User: The target is a bacterial HTH arsR-type domain-containing protein.

Target sequence: MNKEMATKVFESLASGIRLDVWRLLVKAGLEGRVAGELASELDIAPNTLSFHLKAMLNTGLLSVEQEGRFLRYRANIPLMLDVIAYLTEECCAGHPEACGVMRAESACSPHVLPAQPCCTKE

Starting nanobody, numbered sequentially: QVQLVESGGGLVQAGGSLRLSCAASGFTFSDYEMAWFRRAPGKEREFVAAILPSGITTFYTDSVKGRFTISRDHAKNTVSLQMNSLRPEDTAVYYCATFGWETSEEYWGQGTRVTVSA

The predicted pose of the binder on its target:
């Protein structure tokens, strides 16, 4: 992960529709969703959804699998974890134990995300 | 009032090139994604190319990759589509489009016709 890759991820997520797509696919987990399900849940036109899905595929935020005549989309959660790790790299002025304290005080609990997703070392 | 005005369409022989342009007004151009769509005779409108606000992120439908290049000029508030190695199947009305940050916002130009003869 580097600055250029992280910038592309943030640009792709700078859209209410793409944030909604991301959150729906995170909730869907490993099963993902087909494009028709996403369009229905978001109540948006198919051409608009297609544009947003292509933007997210281009940055690697989503993966797609062909299932017969349908395309199934999934969130690339590992990429998002890498972005979080990049943003928190070398945190706390070289005192990584302070990351554990800040996480303990946050809503990012260890049972939701295992150790170090919010303060991940490289 | 958002306005998108396409230009640069015309008749060209296969293997030739055209450059389409879209003049944008009525919104902060640098904040918006810009895209080109096309509608071939008897077909539905399909995505062609897009460019995100930074100008760094671009993407294309598979059939035009390597032949078409989208670009934007923030000083002139324009988005362009350089179309090279044109084929008869590229014949369509080409539309400039943008989409807001909120759901439901879609803005379309009137289109410019491109005809590629064999």
């Amino acid at each position: 992960m580097n600055k250029e890759m992280a910038t592309k991820v943030f640009e792709s997520l700078a859209s209410g529709i793409r944030l909604d797509v991301w959150r729906l696919l995170v909730k869907a987990g490993l099963e993902g969703r087909v494009a028709g399900e996403l369009a229905s849940e978001l109540d948006i036109a198919p051409n608009t959804l297609s544009f947003h899905l292509k933007a997210m595929l281009n940055t690697g935020l989503l993966s797609v699998e062909q299932e017969g005549r349908f395309l199934r989309y999934r969130a690339n959660i590992p990429l998002m974890l890498d972005v979080i790790a990049y943003l928190t790299e070398e945190c706390c002025a070289g005192h990584p134990e302070a990351c554990g304290v800040m996480r303990a005080e946050s809503a990012c609990s260890p049972h939701v995300l295992p150790a170090q997703p919010c303060c991940t070392k490289e | 009032q958002v306005q998108l005005v396409e230009s640069g369409g015309g008749l060209v022989q296969a293997g030739g090139s055209l450059r389409l342009s879209c003049a944008a007004s009525g919104f902060t151009f640098s904040d918006y994604e810009m895209a080109w769509f096309r509608r071939a005779p008897g077909k539905e409108r399909e995505f062609v190319a897009a460019i995100l606000p930074s100008g760094i992120t671009t993407f294309y439908t598979d059939s035009v990759k390597g032949r078409f290049t989208i670009s934007r000029d923030h000083a002139k508030n324009t988005v362009s589509l350089q179309m090279n190695s044109l084929r008869p199947e590229d014949t369509a009305v080409y539309y400039c489009a943008t989409f807001g940050w909120e759901t439901s916002e879609e803005y379309w130009g009137q289109g410019t016709r491109v005809t590629v003869s064999a």

Advisor: All structures and outcomes here are computed predictions, assessed at the binding interface rather than measured.

User: The first trial puts phenylalanine in place of Leu52 in the binder's CDR2. What happens?

Advisor: It is predicted to improve binding and becomes the running best. The starting design has no reliable pose, whereas Phe52 rests against the target's Glu11, Ser12 and Ala55. A broad ring may fill this patch better than leucine.

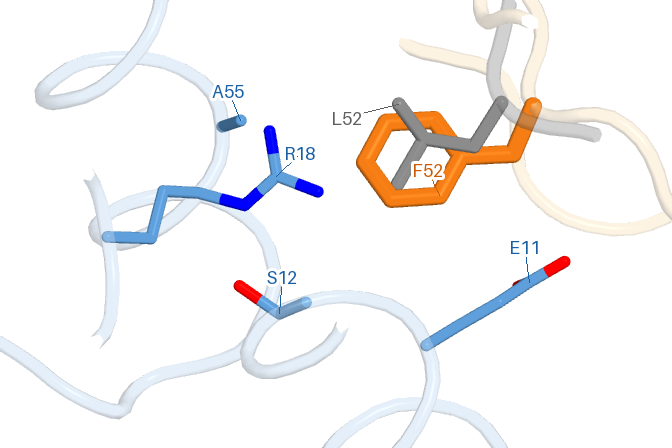
Phenylalanine (orange) in place of Leu52 (gray), with target Glu11, Ser12, Arg18 and Ala55 (blue). Here and below, any dashes link polar atoms that lie close in one sampled model; the discussion ignores those that don't recur across predictions.

User: What about tryptophan in place of Ala35 in CDR1, with aspartate in place of Ser104 in CDR3?

Advisor: The pair ranks better and is kept. Ala35 touched target Phe51, and the larger Trp35 reaches Ala55 too. Asp104 gives up serine's contact with target Ile44. Neither substitution can be credited separately.

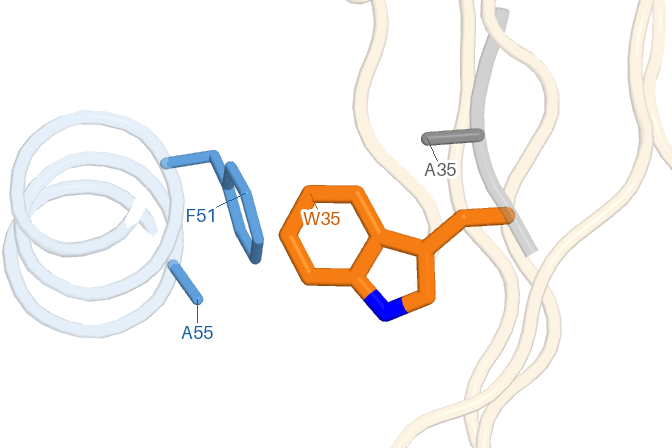
Tryptophan in place of Ala35, with target Phe51 and Ala55.

User: And arginine in place of Asp31 and aspartate in place of Glu33 in CDR1, plus tyrosine in place of Phe99 in CDR3?

Advisor: Computed binding goes down sharply. Asp31 had no stable contact, but Glu33 formed a salt bridge with target Arg18, and Phe99 lay against target Phe51. The variant has no dependable pose.

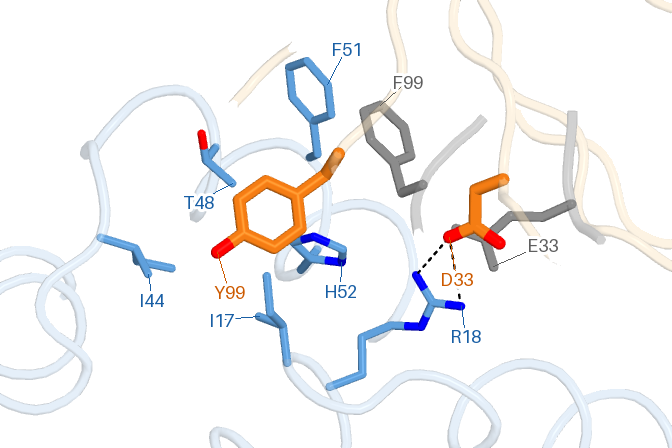
Substitutions to Tyr99 and Asp33, with target Arg18, Thr48, Phe51 and His52.

User: How does tyrosine in place of Ser54 in CDR2 fare?

Advisor: It scores far below the running best. The backbone hydrogen bond to target Glu11 survives, but serine's side-chain bond gives way to ring packing. A small hydrogen-bond donor seems to suit that carboxylate better.

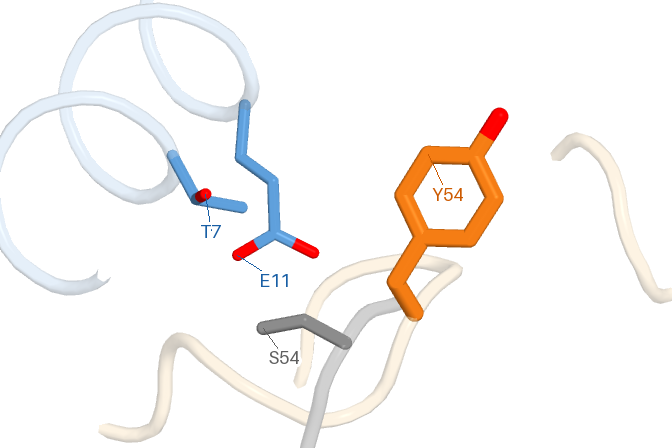
Tyrosine in place of Ser54, with target Thr7 and Glu11.

User: What does tyrosine in place of Phe99 do alone?

Advisor: It is predicted to impair binding greatly. Packing against target Phe51 gives way to an uncertain pose, suggesting that this version of the interface accommodates the added hydroxyl poorly.

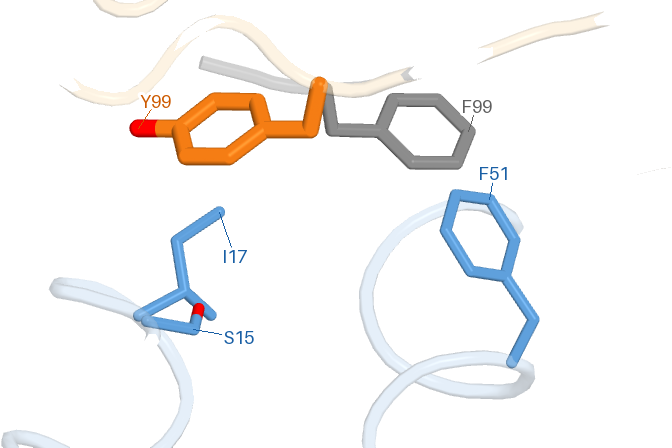
The Tyr99 variant overlaid on the earlier pose, with target Ser15, Ile17 and Phe51.

User: Suppose tyrosine in place of Phe99 comes with arginine in place of Trp101, also in CDR3?

Advisor: That ranks far worse. The pose shifts, with Tyr99 against target Phe51 and His52. Trp101 covered target Ser15, Gly16 and Leu19, whereas Arg101 hydrogen-bonds along Ala14 to Ile17. It also approaches the target's positive Arg18, a possible cost.

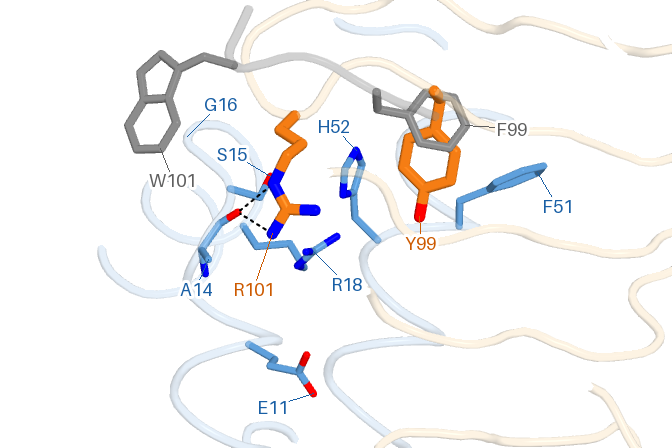
Substitutions to Arg101 and Tyr99, with target Ala14, Ser15, Gly16, Arg18 and Phe51.

User: What about arginine in place of Phe59 in CDR2 and aspartate in place of Glu106 in CDR3?

Advisor: Computed binding drops steeply, and no convincing pose emerges. Phe59 spanned target Lys54, Ala55 and Asn58, while Glu106 hydrogen-bonded to target Thr48. Losing the ring, shortening the acid or both could be responsible.

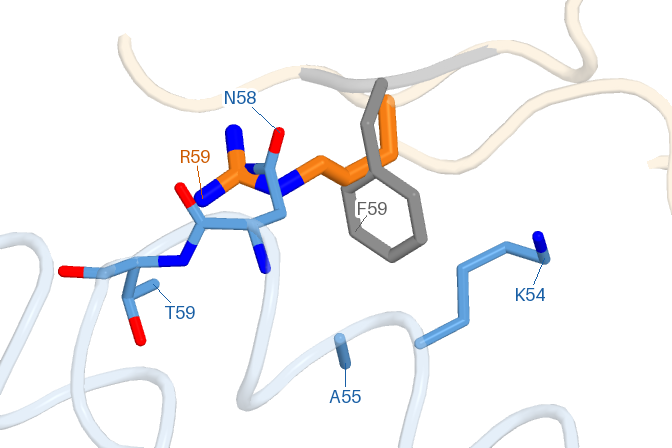
The Arg59 variant overlaid on the earlier pose, with target Lys54, Ala55 and Asn58.

User: And aspartate in place of Glu33 with tyrosine in place of Phe99?

Advisor: This scores far below the running best. With no reliable pose, the old contacts with target Arg18 and Phe51 are in doubt. The shorter acid does not rescue Tyr99 here.

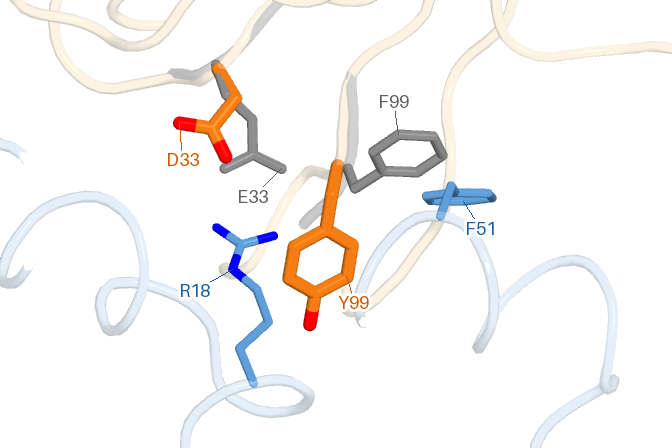
The Tyr99 and Asp33 variant overlaid on the earlier pose, with target Arg18 and Phe51.

User: What comes of alanine in place of Trp35 and arginine in place of Trp101?

Advisor: Computed binding goes up, and both are carried forward. The pose shifts: Ala35 only grazes target Phe51, while binder Glu33 and Ala50 settle against it. Arg101 trades tryptophan's broader packing for hydrogen bonds along target Ala14 to Ile17, which may outweigh repulsion from Arg18 in this setting.

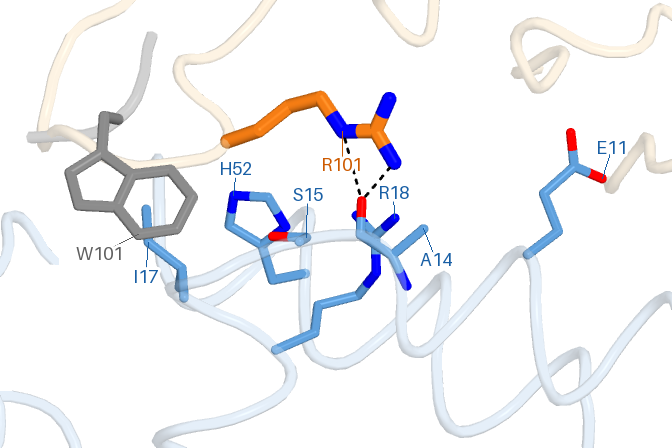
Arginine in place of Trp101, the old binder overlaid on the new pose, with target Ala14, Ser15, Ile17 and Arg18.

User: How about aspartate in place of Glu33 and glycine in place of Phe99?

Advisor: The design ranks far worse. Asp33 keeps the salt bridge to target Arg18 but leaves Phe51, which Gly99 scarcely reaches. Binder Arg101 also loses some hydrogen bonds, so removing the ring may unsettle CDR3.

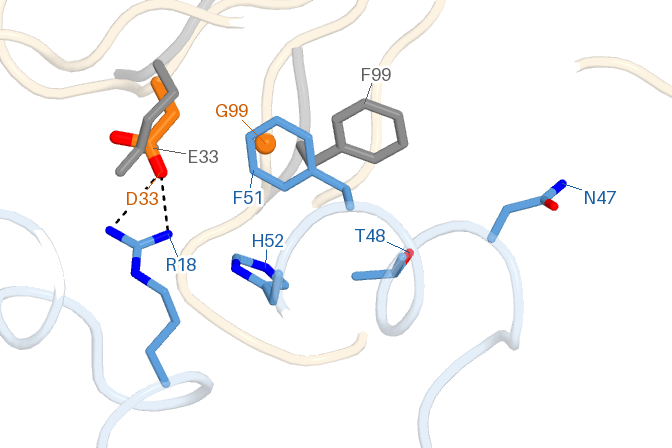
Substitutions to Asp33 and Gly99, with target Arg18, Thr48 and Phe51.

User: And tyrosine in place of Phe99 alone, on this running best?

Advisor: It ranks worse. Either ring meets target Thr48 and Phe51, but binder Gly100 loses its backbone hydrogen bond to target His52, perhaps because the hydroxyl nudges the loop.

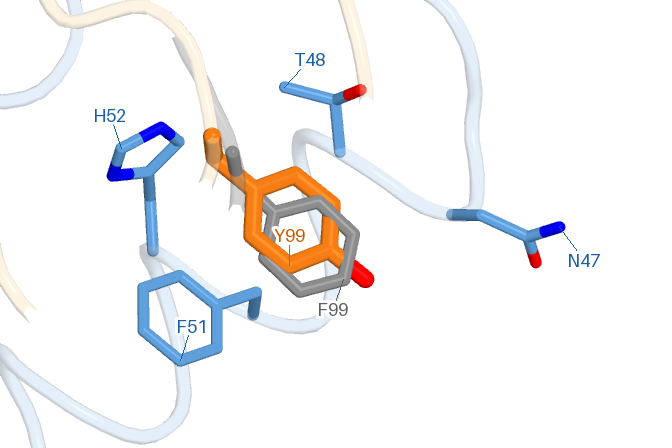
Tyrosine in place of Phe99, with target Thr48, Phe51 and His52.

User: What does arginine in place of Glu33 do?

Advisor: It is predicted to impair binding severely, leaving no credible pose. Glu33 paired with target Arg18 and touched Phe51. Reversing its charge probably turns attraction into repulsion.

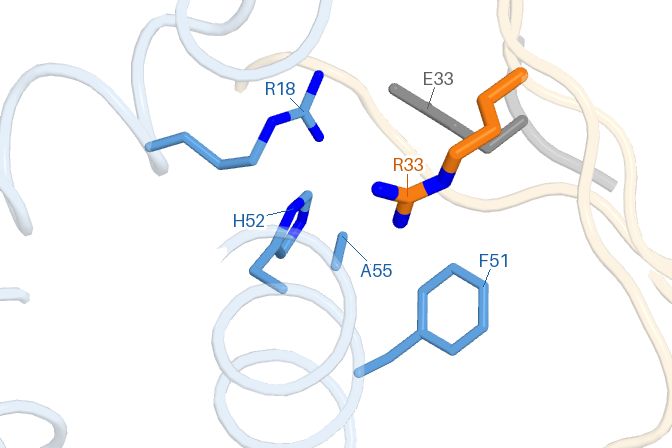
Arginine in place of Glu33, with target Arg18 and Phe51.

User: And aspartate in place of Glu33, with aspartate in place of Glu105 in CDR3?

Advisor: It scores about level, so the running best stays. Asp33 preserves both the salt bridge to target Arg18 and the packing against Phe51. Either acid at binder position 105 merely brushes target Thr48.

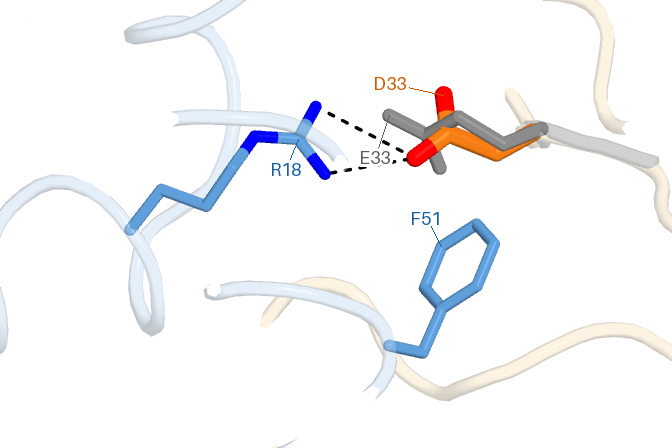
Aspartate in place of Glu33, with target Arg18 and Phe51.

User: What about alanine in place of Phe52, leucine in place of Phe99 and, in CDR3, tyrosine in place of Glu102?

Advisor: Computed binding falls a long way, and the pose becomes uncertain. Gone are the rings that met target Glu11, Ser12, Ala55, Thr48 and Phe51, and the glutamate that bonded to Gly16's backbone. Their separate costs are unknown.

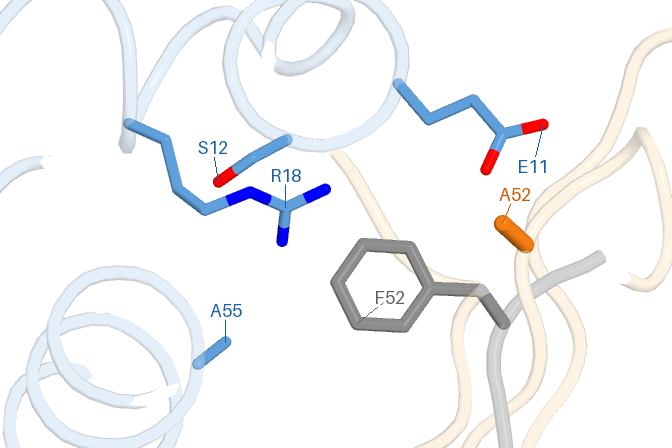
Alanine in place of Phe52, with target Glu11, Ser12 and Ala55.

User: How do serine in place of Thr58 in CDR2, glycine in place of Arg101 and tyrosine in place of Glu102 fare?

Advisor: They score below the running best. Ser58, like threonine, hardly meets target Asn58. Gly101 retains only the backbone bond to target Gly16, and Tyr102 loses glutamate's bond there. A looser hold on this stretch may explain the decline.

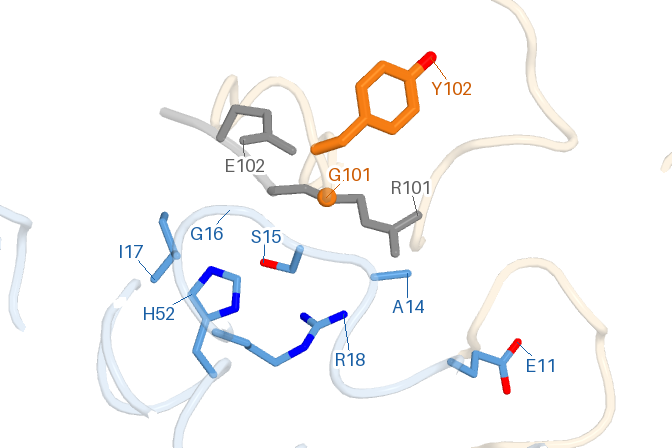
Substitutions to Gly101 and Tyr102, with target Ala14 through Arg18.

User: And asparagine in place of Pro53 in CDR2, lysine in place of Ser54 and valine in place of Glu102?

Advisor: That ranks far worse. Asn53, like proline, only skims target Glu11. Lys54 loses serine's hydrogen bonds to Glu11 despite its complementary charge, and Val102 loses the bond to target Gly16. The change at 54 is a plausible cause, though not isolated.

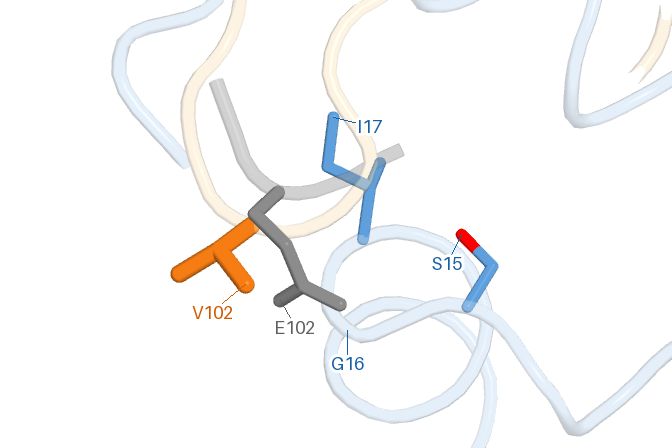
Valine in place of Glu102, with target Ser15, Gly16 and Ile17.

User: What about glutamine in place of both Phe99 and Gly100 in CDR3?

Advisor: Computed binding goes down heavily. Gln99 hydrogen-bonds to target His52 instead of covering Thr48 and Phe51. Gln100 loses glycine's bond to His52, and binder Arg101's backbone lets go of target Ser15 to Ile17. Both ring packing and glycine's flexibility may matter.

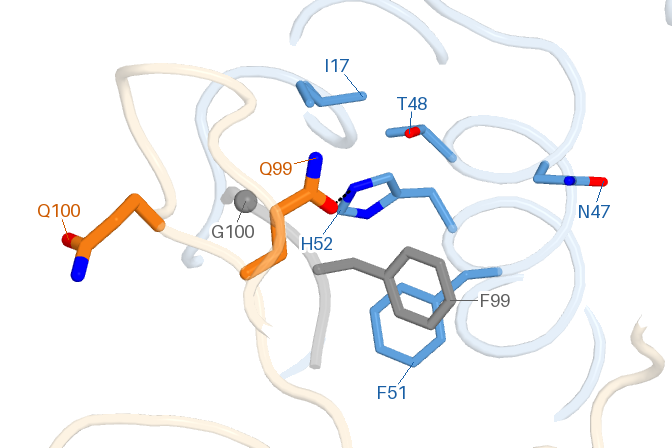
Substitutions to Gln99 and Gln100, with target Thr48, Phe51 and His52.

User: And aspartate in place of Glu33, tyrosine in place of Phe99 and tyrosine in place of Glu102?

Advisor: Together they are predicted to improve binding and are kept. Asp33 holds target Arg18 and Phe51, Tyr99 extends its packing to target His52, and Tyr102 has no lasting contact. Binder Phe47 gains target Phe51 and binder Arg101 gains target Glu11, although some CDR3 hydrogen bonds disappear. Since Tyr99 alone ranks worse, the benefit seems to depend on its companions, in a way the contacts do not fully explain.

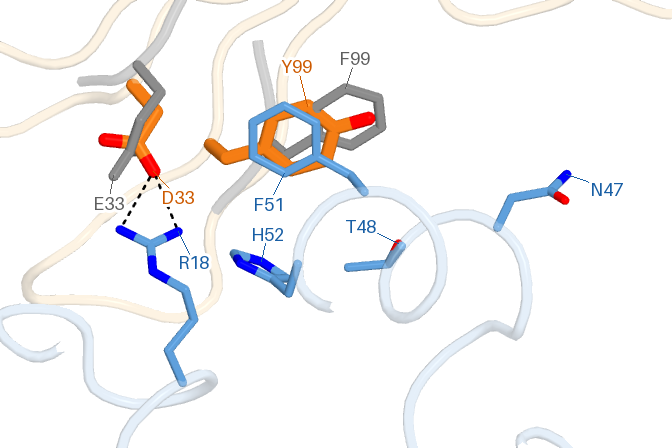
Substitutions to Tyr99 and Asp33, with target Arg18, Thr48, Phe51 and His52.

User: Which design ranks best overall?

Advisor: That one, which scores far above the start and has a confidently predicted interface. It carries Asp33, Phe52, Tyr99, Arg101, Tyr102 and Asp104.

Final sequence: QVQLVESGGGLVQAGGSLRLSCAASGFTFSDYDMAWFRRAPGKEREFVAAIFPSGITTFYTDSVKGRFTISRDHAKNTVSLQMNSLRPEDTAVYYCATYGRYTDEEYWGQGTRVTVSA

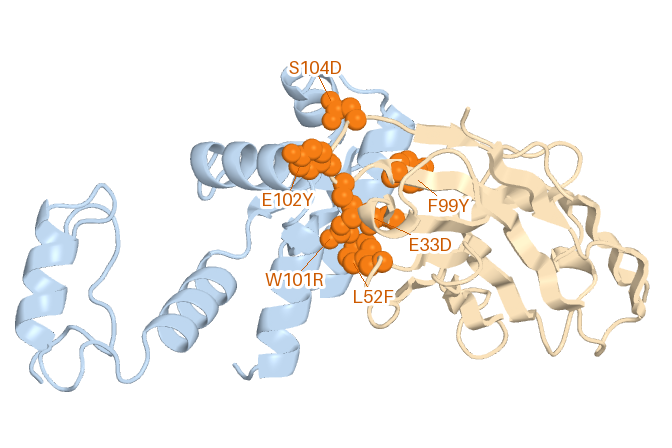
The final complex, target pale blue and binder pale orange, with side chains that differ from the start as orange spheres.

User: What does this target want from a binder?

Advisor: The predictions favor aromatic packing around target Phe51, supplied by the binder's framework Phe47, Phe59 and a ring at 99. Phenylalanine is the safer ring there, as tyrosine comes out ahead only alongside Asp33 and Tyr102.

They also favor an acid at binder position 33 facing target Arg18, and the binder's Phe52 and small, hydrogen-bonding Ser54 at target Glu11. Arg101, kept together with a small Ala35, bonds to the target backbone around Ala14 and Gly16, while Glu106 reaches target Thr48.

The predictions argue against a positive charge at binder position 33, bulk at 54, and combinations that strip the rings from 52, 59 or 99.